# An antibody Fv against a primase-helicase zinc-binding domain

The binder covered a largely helical surface of an Enterobacteriaceae primase-helicase zinc-binding domain-containing protein, spanning an acidic stretch, a hydrophobic patch and a neighbouring loop. All structures and binding outcomes here were computed, and none was measured in an assay.

Target sequence: MANFFTELNNYIKQNPIDYMDDFGIEILENQSQPCPICGGEDRFNWRSTGEHANTGHCRNGDGHDGRNELQPLYIITKKTGLLLKDIGARIGFNKSDKWCNPNHIYMRSTPKKSMKF

Starting Fv: VH: QVQLQESGPGLVKPSETLSLTCTVSGGFGRRIGISWIRQPPGKGLEWIGYIFGSVFANYNPSLKSRVTISVDTAKNQFSLNLNSVTAADTAVYYCARHLYYRVRNRYLYNVMAVWGQGTPVTVSS VL: DIVMTQSPLSLPVTPGEPASMSCRSSQSVLRRNGITYLDWYLQKPGQSPQLLIYLASYRLSGVSDRFSGSGSGTNFTLKISRVEAEDVGVYYCMQSRRAPYTFGPGTKVDIK

The two are predicted to dock like this:
């Protein structure tokens, strides 16, 4: 039912202003601002309440695949270019009780060759 | 056992660009997070900025117009470039590796846990 | 920017005695997830800073249980239950609730 995008987006929506800030995206509640994705001066507004709560609205759909309603995770992906799993890791999203150690360093300086020969 | 080592010139002339590198021993993965921090002589600490995942950097607004943090994955190196330096940029410069610690069942906190030894930089004619 | 202040700026201590220092933030460093984004560092003479306490009260593995952190919102305390000579240095608090991450001015702990 819920896919990874939906679960991570809902996690972000529990604290959207702070998680957006973790990606260098300043959200100005209760005032118009430049769109985090397409710029401008005042085409973007954050919605904290109502039917579209915890989303952004930008008047310029051409800058974001024809979308005027912007999910916070969509904004983060477009602004940063990060993969969804890496966005989740950055903000401490842990989908299960089994902890994957994100401190594990994926080593490329000594590749694991088949030592069988 | 991740270790970090800053390097670069100890002396930089005013108006020039300060360029430093941070070498991460043992390599690093896609989710590495590195901060740069500086400390003027006899003073406190100032966070310069943070790079995560080799593609995302966030900078202290006080320095944003002059600073770039980047990565060379082939060399396991992170770089700090600070343009148009003045005497006010004289400091010891640190890089710090962010590590994750479990807090509550479902939250992993990302914090500057491993610091390099620092490299002093003097800006002088 | 969230401004961090610390008191006292200088803290002379006697080995074997308890010590306490304060950190205050100009804005709350508590996020809506209930977590307080306040870390403590020690910079010993001639060394780089080292992390002691994260998220106000979590002691980093390998840090002596003589250190404890507490506080919420805008007021924070670091305590040393029994001071030792190796505790000398400057203690910094830092907030990570919101960028730019900001440090306090430090509390310099020194033996009397």
């Amino acid at each position: 039912m819920a896919n990874f995008f939906t679960e991570l987006n809902n996690y972000i929506k529990q604290n959207p202003i702070d998680y957006m800030d973790d990606f260098g995206i300043e959200i100005l509640e209760n005032q118009s601002q430049p769109c985090p994705i397409c710029g401008g001066e005042d085409r973007f507004n954050w919605r904290s309440t109502g039917e579209h709560a915890n989303t952004g609205h930008c008047r310029n759909g051409d800058g974001h695949d024809g979308r005027n309603e912007l999910q916070p995770l969509y904004i983060i992906t477009k602004k940063t270019g990060l993969l969804l799993k890496d966005i989740g890791a950055r903000i401490g999203f842990n989908k299960s009780d089994k902890w994957c150690n994100p401190n594990h360093i994926y080593m490329r300086s000594t590749p694991k060759k088949s030592m069988k020969f | 056992q991740v270790q970090l080592q800053e390097s670069g010139p100890g002396l930089v002339k005013p108006s020039e660009t300060l360029s430093l590198t941070c070498t991460v021993s043992g390599g690093f993965g896609r989710r590495i997070g590195i901060s740069w921090i500086r400390q003027p002589p006899g003073k406190g600490l100032e966070w310069i900025g943070y790079i995560f995942g080799s593609v995302f950097a966030n900078y202290n607004p006080s320095l944003k117009s002059r600073v770039t943090i980047s990565v060379d994955t082939a060399k396991n190196q992170f770089s700090l470039n600070l343009n148009s330096v003045t005497a006010a940029d004289t400091a010891v410069y640190y890089c710090a590796r962010h590590l994750y610690y479990r807090v509550r069942n479902r939250y992993l906190y990302n914090v500057m846990a491993v610091w390099g030894q620092g490299t002093p930089v003097t800006v002088s004619s | 920017d969230i401004v961090m202040t610390q008191s006292p700026l200088s803290l002379p201590v006697t080995p074997g005695e308890p010590a306490s220092m304060s950190c205050r933030s100009s804005q709350s460093v508590l996020r809506r997830n209930g977590i307080t984004y306040l870390d403590w560092y020690l910079q010993k003479p001639g060394q780089s800073p080292q992390l002691l306490i994260y998220l106000a009260s979590y002691r980093l593995s390998g840090v002596s249980d003589r250190f404890s952190g507490s506080g919420s919102g805008t007021n924070f305390t670091l305590k040393i239950s029994r001071v030792e000579a190796e505790d000398v240095g400057v203690y910094y608090c830092m907030q990570s609730r919101r960028a730019p991450y900001t440090f306090g001015p430090g509390t310099k702990v020194d033996i009397k």

Numbering runs sequentially along each chain. Binder residues are marked HC (heavy chain) or LC (light chain), and unmarked residues belong to the target. Each design was made from, and compared with, the baseline, meaning the best design up to that point.

## Around target Asp22 and Arg90

The LC Arg31→Ser variant showed greatly reduced predicted binding. In CDR-L1, the arginine had packed on Asp18 and formed a salt bridge with Asp22. The variant had no reliable pose, probably because a short, neutral serine could neither reach nor complement these acids.

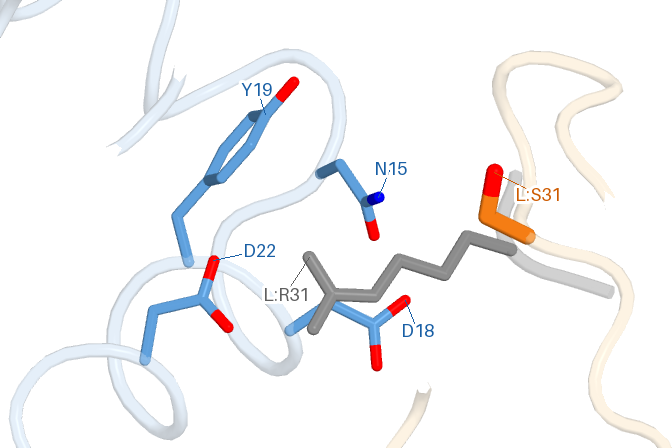
LC Arg31→Ser laid onto the earlier pose near Asp18 and Asp22, with the old side chain gray, the new one orange and target residues blue. The close-ups each come from a single predicted structure, whose polar contacts are dashed; the description keeps to bonds found in a majority of the models.

Scoring LC Tyr101→Leu suggested much poorer binding. This CDR-L3 tyrosine had hydrogen-bonded to Arg90, which a leucine side chain cannot do. No dependable pose emerged, and the loss of either the hydroxyl or the ring could have been responsible.

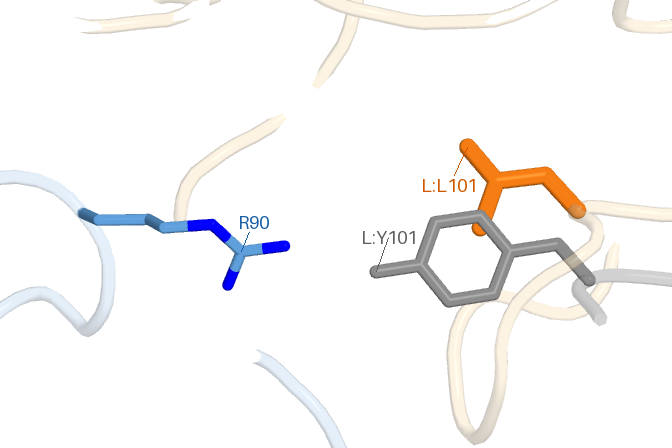
LC Tyr101→Leu beside target Arg90.

## CDR-H2 and the surface near Leu82

As for HC Phe56→Ile, the binder was predicted to bind worse. The ring had rested against Phe23, Thr80 and Leu82, whereas isoleucine held no steady contact, although HC Asn58 gained a hydrogen bond to the Asp21 backbone. The patch seemed to need the reach of a ring as well as hydrophobicity.

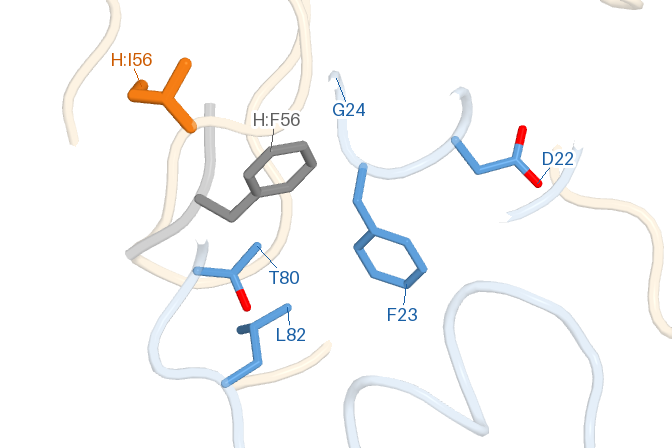
HC Phe56→Ile near target Phe23, Thr80 and Leu82.

The HC Tyr50→Arg variant showed sharply reduced binding in the model, with no trustworthy pose. The tyrosine had both packed against Arg90 and hydrogen-bonded to it. Arginine likely replaced that partnership with repulsion between positive charges.

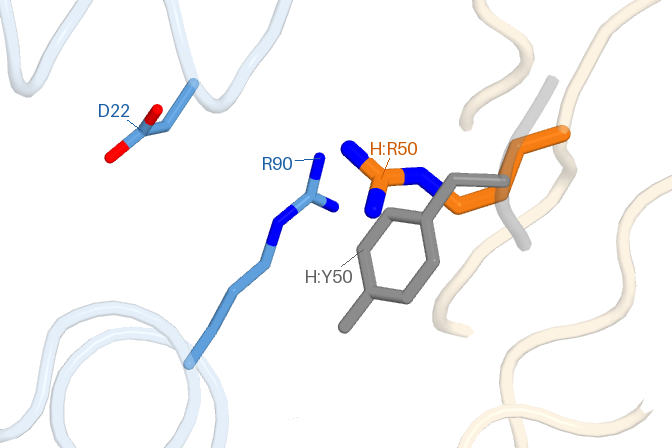
HC Tyr50→Arg near target Asp22 and Arg90.

Scoring HC Gly53→Gln suggested far poorer binding. Glycine had only grazed Leu82, yet the variant could not be placed with confidence. A side chain here may have crowded the target helix or disturbed a turn that relied on glycine's flexibility.

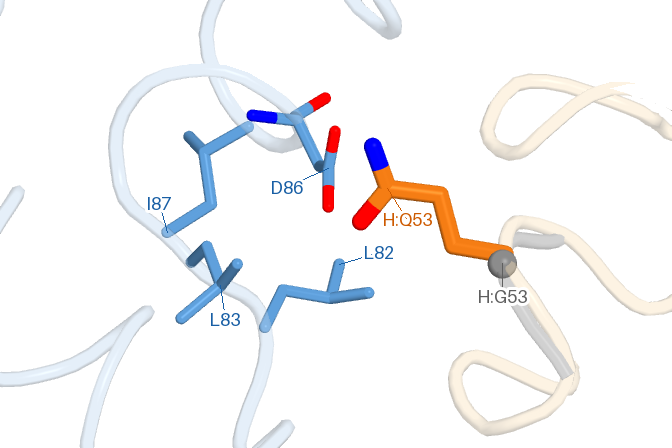
HC Gly53→Gln laid onto the earlier pose near target Leu82 and Asp86.

## Along the Trp99 loop and across to Asn15

As for HC Tyr101→Phe, the binder was predicted to bind better, and this design became the baseline. The CDR-H3 tyrosine had made no steady contact, while phenylalanine lightly touched Trp99 and Cys100 in a different overall pose. Removing the hydroxyl may have let the ring settle against this loop, but such light contact did not fully explain the gain.

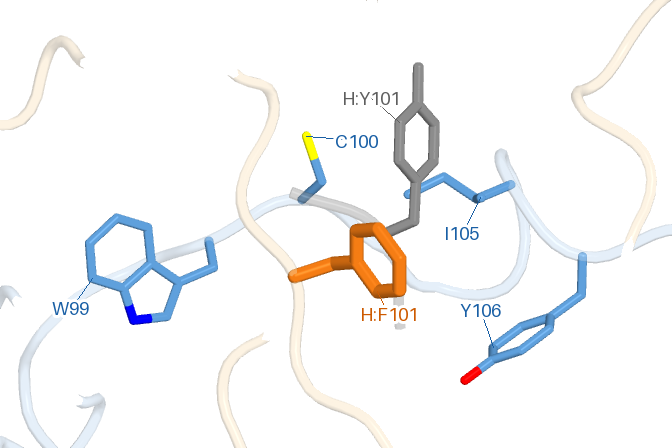
HC Tyr101→Phe near target Trp99 and Cys100, with the old binder laid onto the new pose.

The LC Leu60→Phe variant showed essentially unchanged predicted binding and was not kept. In the baseline's new pose, this CDR-L2 leucine lay against Ile105 and Met107, and phenylalanine did the same. Either hydrophobic side chain appeared adequate.

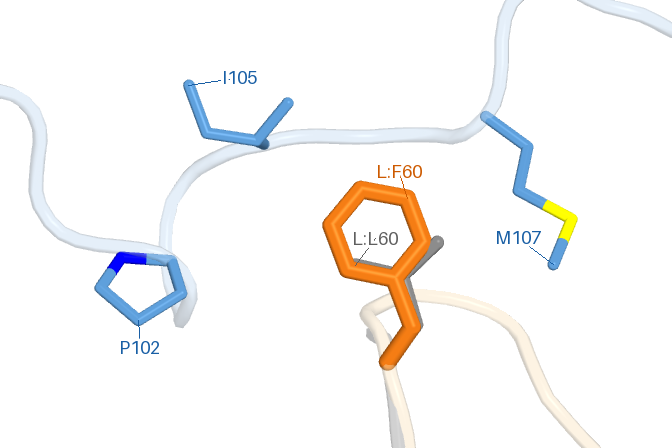
LC Leu60→Phe near target Ile105 and Met107, with the old binder laid onto the new pose.

Scoring HC Tyr107→Pro suggested poorer binding. Tyrosine had brushed Tyr19, and proline brushed Tyr11 and Tyr19. However, the pose shifted, and HC Arg102 lost its hydrogen bond to the Asn94 backbone and its packing on Trp99. Proline's constrained backbone may have reshaped CDR-H3.

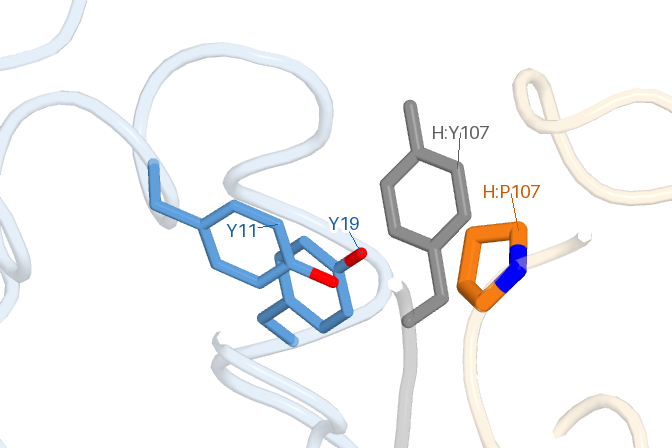
HC Tyr107→Pro near target Tyr11 and Tyr19.

As for LC Asn33→Leu, the binder was expected to bind much worse. The CDR-L1 asparagine had only skimmed Asn15, and leucine packed against it, but in a different pose. Closer contact did not help, perhaps because a nonpolar side chain suited this polar spot poorly.

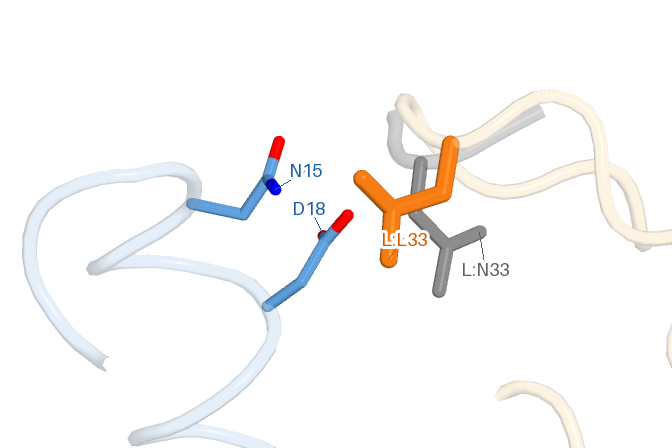
LC Asn33→Leu near target Asn15 and Asp18, with the old binder laid onto the new pose.

## CDR-L2 and CDR-H3

The LC Arg59→Gln variant showed about the same predicted binding, so the baseline stood. Neither residue held a steady target contact. The pose shifted and LC Arg98 lost a salt bridge to Asp18, apparently at little cost.

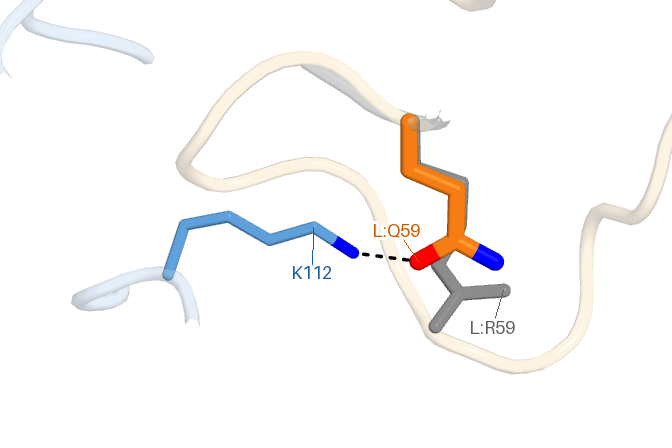
LC Arg59→Gln near target Lys112, with the old binder laid onto the new pose.

Scoring HC Leu99→Asp suggested much poorer binding. Leucine had sat against Cys100 and Ile105, while aspartate made no lasting contact and the binder took a different pose. A carboxylate is costly to strip of water and was probably unwelcome on this nonpolar surface.

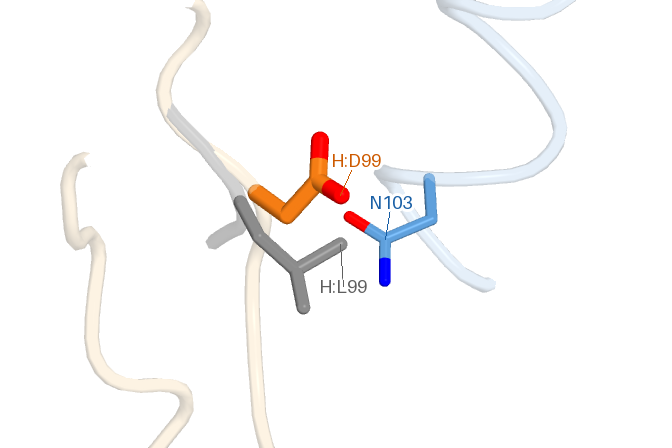
HC Leu99→Asp near target Asn103, with the old binder laid onto the new pose.

As for HC Leu108→Asn, the binder was modelled as binding worse. Leucine had packed against Ile91, Gly92 and Trp99, but asparagine merely grazed Gly92. The pose shifted, and HC Tyr100 lost its backbone hydrogen bond with Cys100. The leucine's packing may have helped hold CDR-H3 in place.

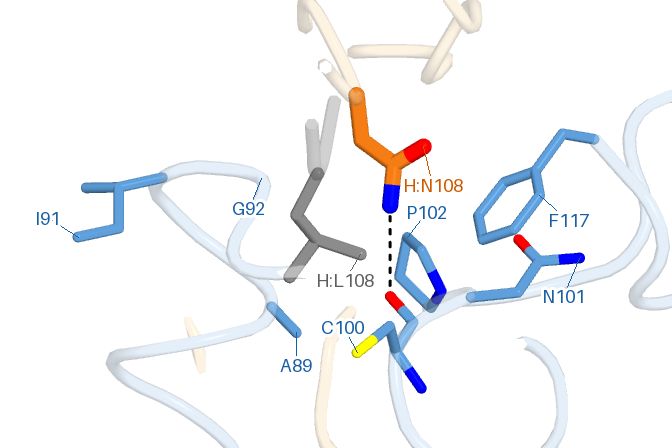
HC Leu108→Asn near target Ile91, Gly92 and Cys100.

The LC Leu55→Thr variant showed little change in predicted binding and was not carried forward. Neither side chain at this CDR-L2 position steadily engaged the target. A shift in pose removed some packing elsewhere, including LC Val63 on Met107, without an evident penalty.

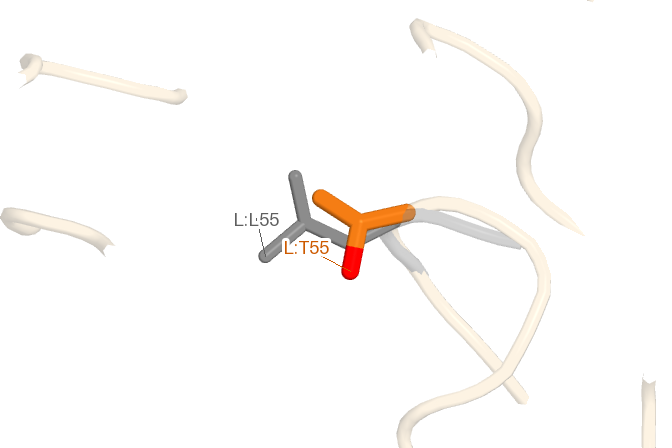
LC Leu55→Thr, with the old binder laid onto the new pose and no target residue close enough to draw.

Scoring HC Val103→Thr suggested poorer binding. Neither residue made steady contact, so local chemistry offered no explanation. In the shifted pose, CDR-H3 gained packing on His104, Tyr106 and Met107, while HC Arg31 lost its salt bridge to Asp97 and HC Leu99 left Cys100.

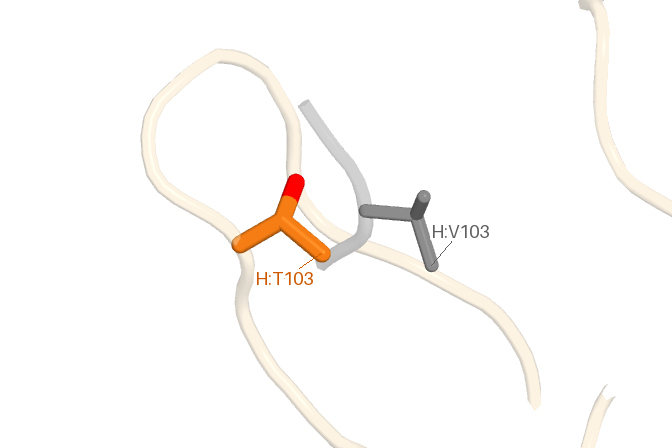
HC Val103→Thr, with the old binder laid onto the new pose and no target residue close enough to draw.

## The backbone at Asp21 and Asp22

As for HC Asn58→Arg, the binder was predicted to bind better, and the swap joined HC Tyr101→Phe in the baseline. The CDR-H2 asparagine had only brushed Asp21, Asp22 and Gly24. Arginine hydrogen-bonded to the backbone of Asp21 and Asp22, where its reach and positive charge plausibly suited carbonyls near the end of a helix. This appeared to outweigh losses elsewhere, including the hydrogen bond from HC Tyr50 to the Asp22 backbone.

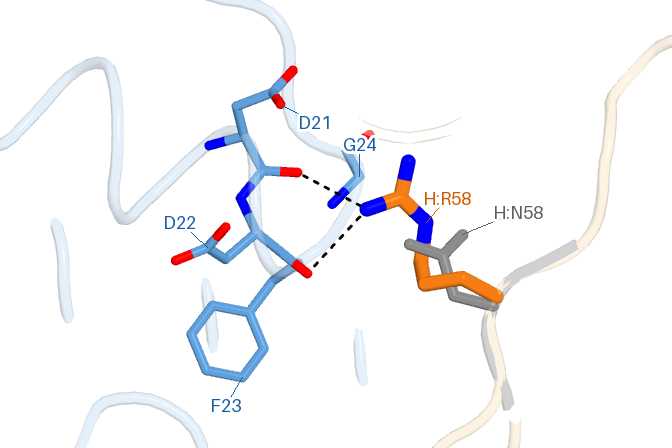
HC Asn58→Arg near target Asp21, Asp22 and Gly24, with the old binder laid onto the new pose.

## CDR-H3 near Gly92 and Tyr19

On this baseline, the HC Leu108→Asn variant showed greatly reduced predicted binding. Packing on Ile91, Gly92 and Trp99 gave way to a backbone-to-backbone hydrogen bond with Gly92. The pose shifted, and HC Arg102 lost its own bond to Gly92. As before, a small polar residue seemed a poor substitute for hydrophobic bulk.

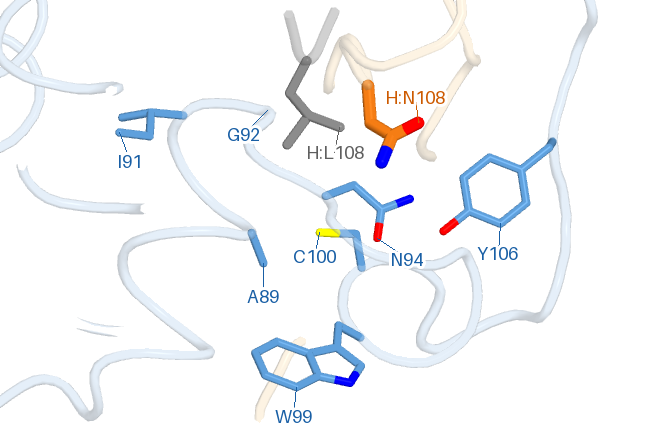
HC Leu108→Asn near target Ile91, Gly92 and Trp99.

Scoring HC Tyr107→Pro on the same baseline suggested far poorer binding. Tyrosine had lightly touched Asn15 and Tyr19, and proline kept no steady contact. The shifted pose cost HC Arg31 its salt bridge to Asp97 and HC Phe52 its packing on Ala89, again consistent with a change in loop shape.

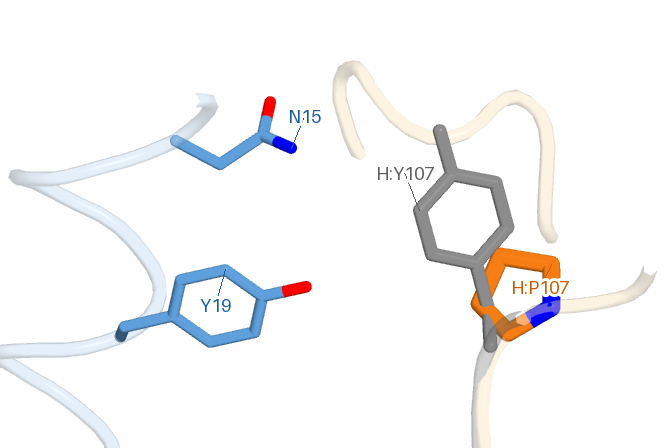
HC Tyr107→Pro near target Asn15 and Tyr19.

## The resulting complex

The best design carried HC Tyr101→Phe and HC Asn58→Arg. It was predicted to bind far better than the starting Fv, and its interface was modelled with confidence.

Final Fv: VH: QVQLQESGPGLVKPSETLSLTCTVSGGFGRRIGISWIRQPPGKGLEWIGYIFGSVFARYNPSLKSRVTISVDTAKNQFSLNLNSVTAADTAVYYCARHLYFRVRNRYLYNVMAVWGQGTPVTVSS VL: DIVMTQSPLSLPVTPGEPASMSCRSSQSVLRRNGITYLDWYLQKPGQSPQLLIYLASYRLSGVSDRFSGSGSGTNFTLKISRVEAEDVGVYYCMQSRRAPYTFGPGTKVDIK

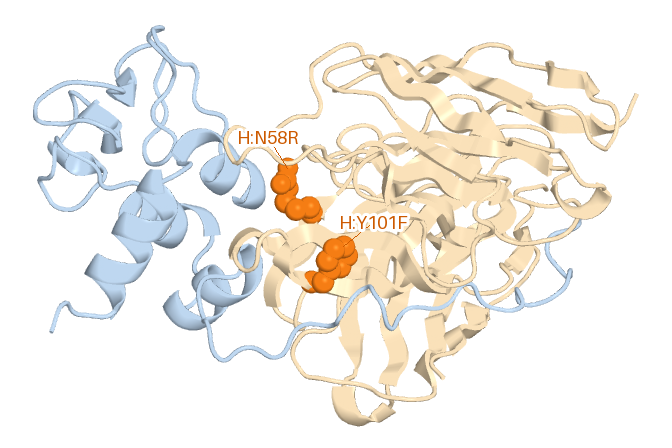
The final complex, with the target pale blue, the binder pale orange and side chains that differ from the start as orange spheres.

## What the target wants from a binder

The predictions favored arginine along the acidic stretch, with LC Arg31 pairing with Asp22 and HC Arg58 reaching the backbone of Asp21 and Asp22. Near Arg90, they favored tyrosine at HC 50 and LC 101, although the latter's hydrogen bond was seen in the starting pose and not the final one. HC Arg31, bridging Asp86 and Asp97, and HC Arg102, bonding to the Gly92 and Asn94 backbone, also featured but were never swapped.

On nonpolar surfaces, the predictions favored HC Phe56 against Phe23 and Leu82, HC Leu99 against Cys100 and Ile105, HC Phe101 against Cys100 and Pro102, and HC Leu108 against Ile91 and Trp99. LC 60 accepted leucine or phenylalanine, and LC 55 and LC 59 tolerated the swaps tried.

The predictions argued against a positive charge at HC 50, polar or charged replacements for the CDR-H3 leucines, proline at HC 107, glutamine at HC 53 and leucine at LC 33. Even HC Val103 was better left alone, so having little target contact did not make a position safe to change.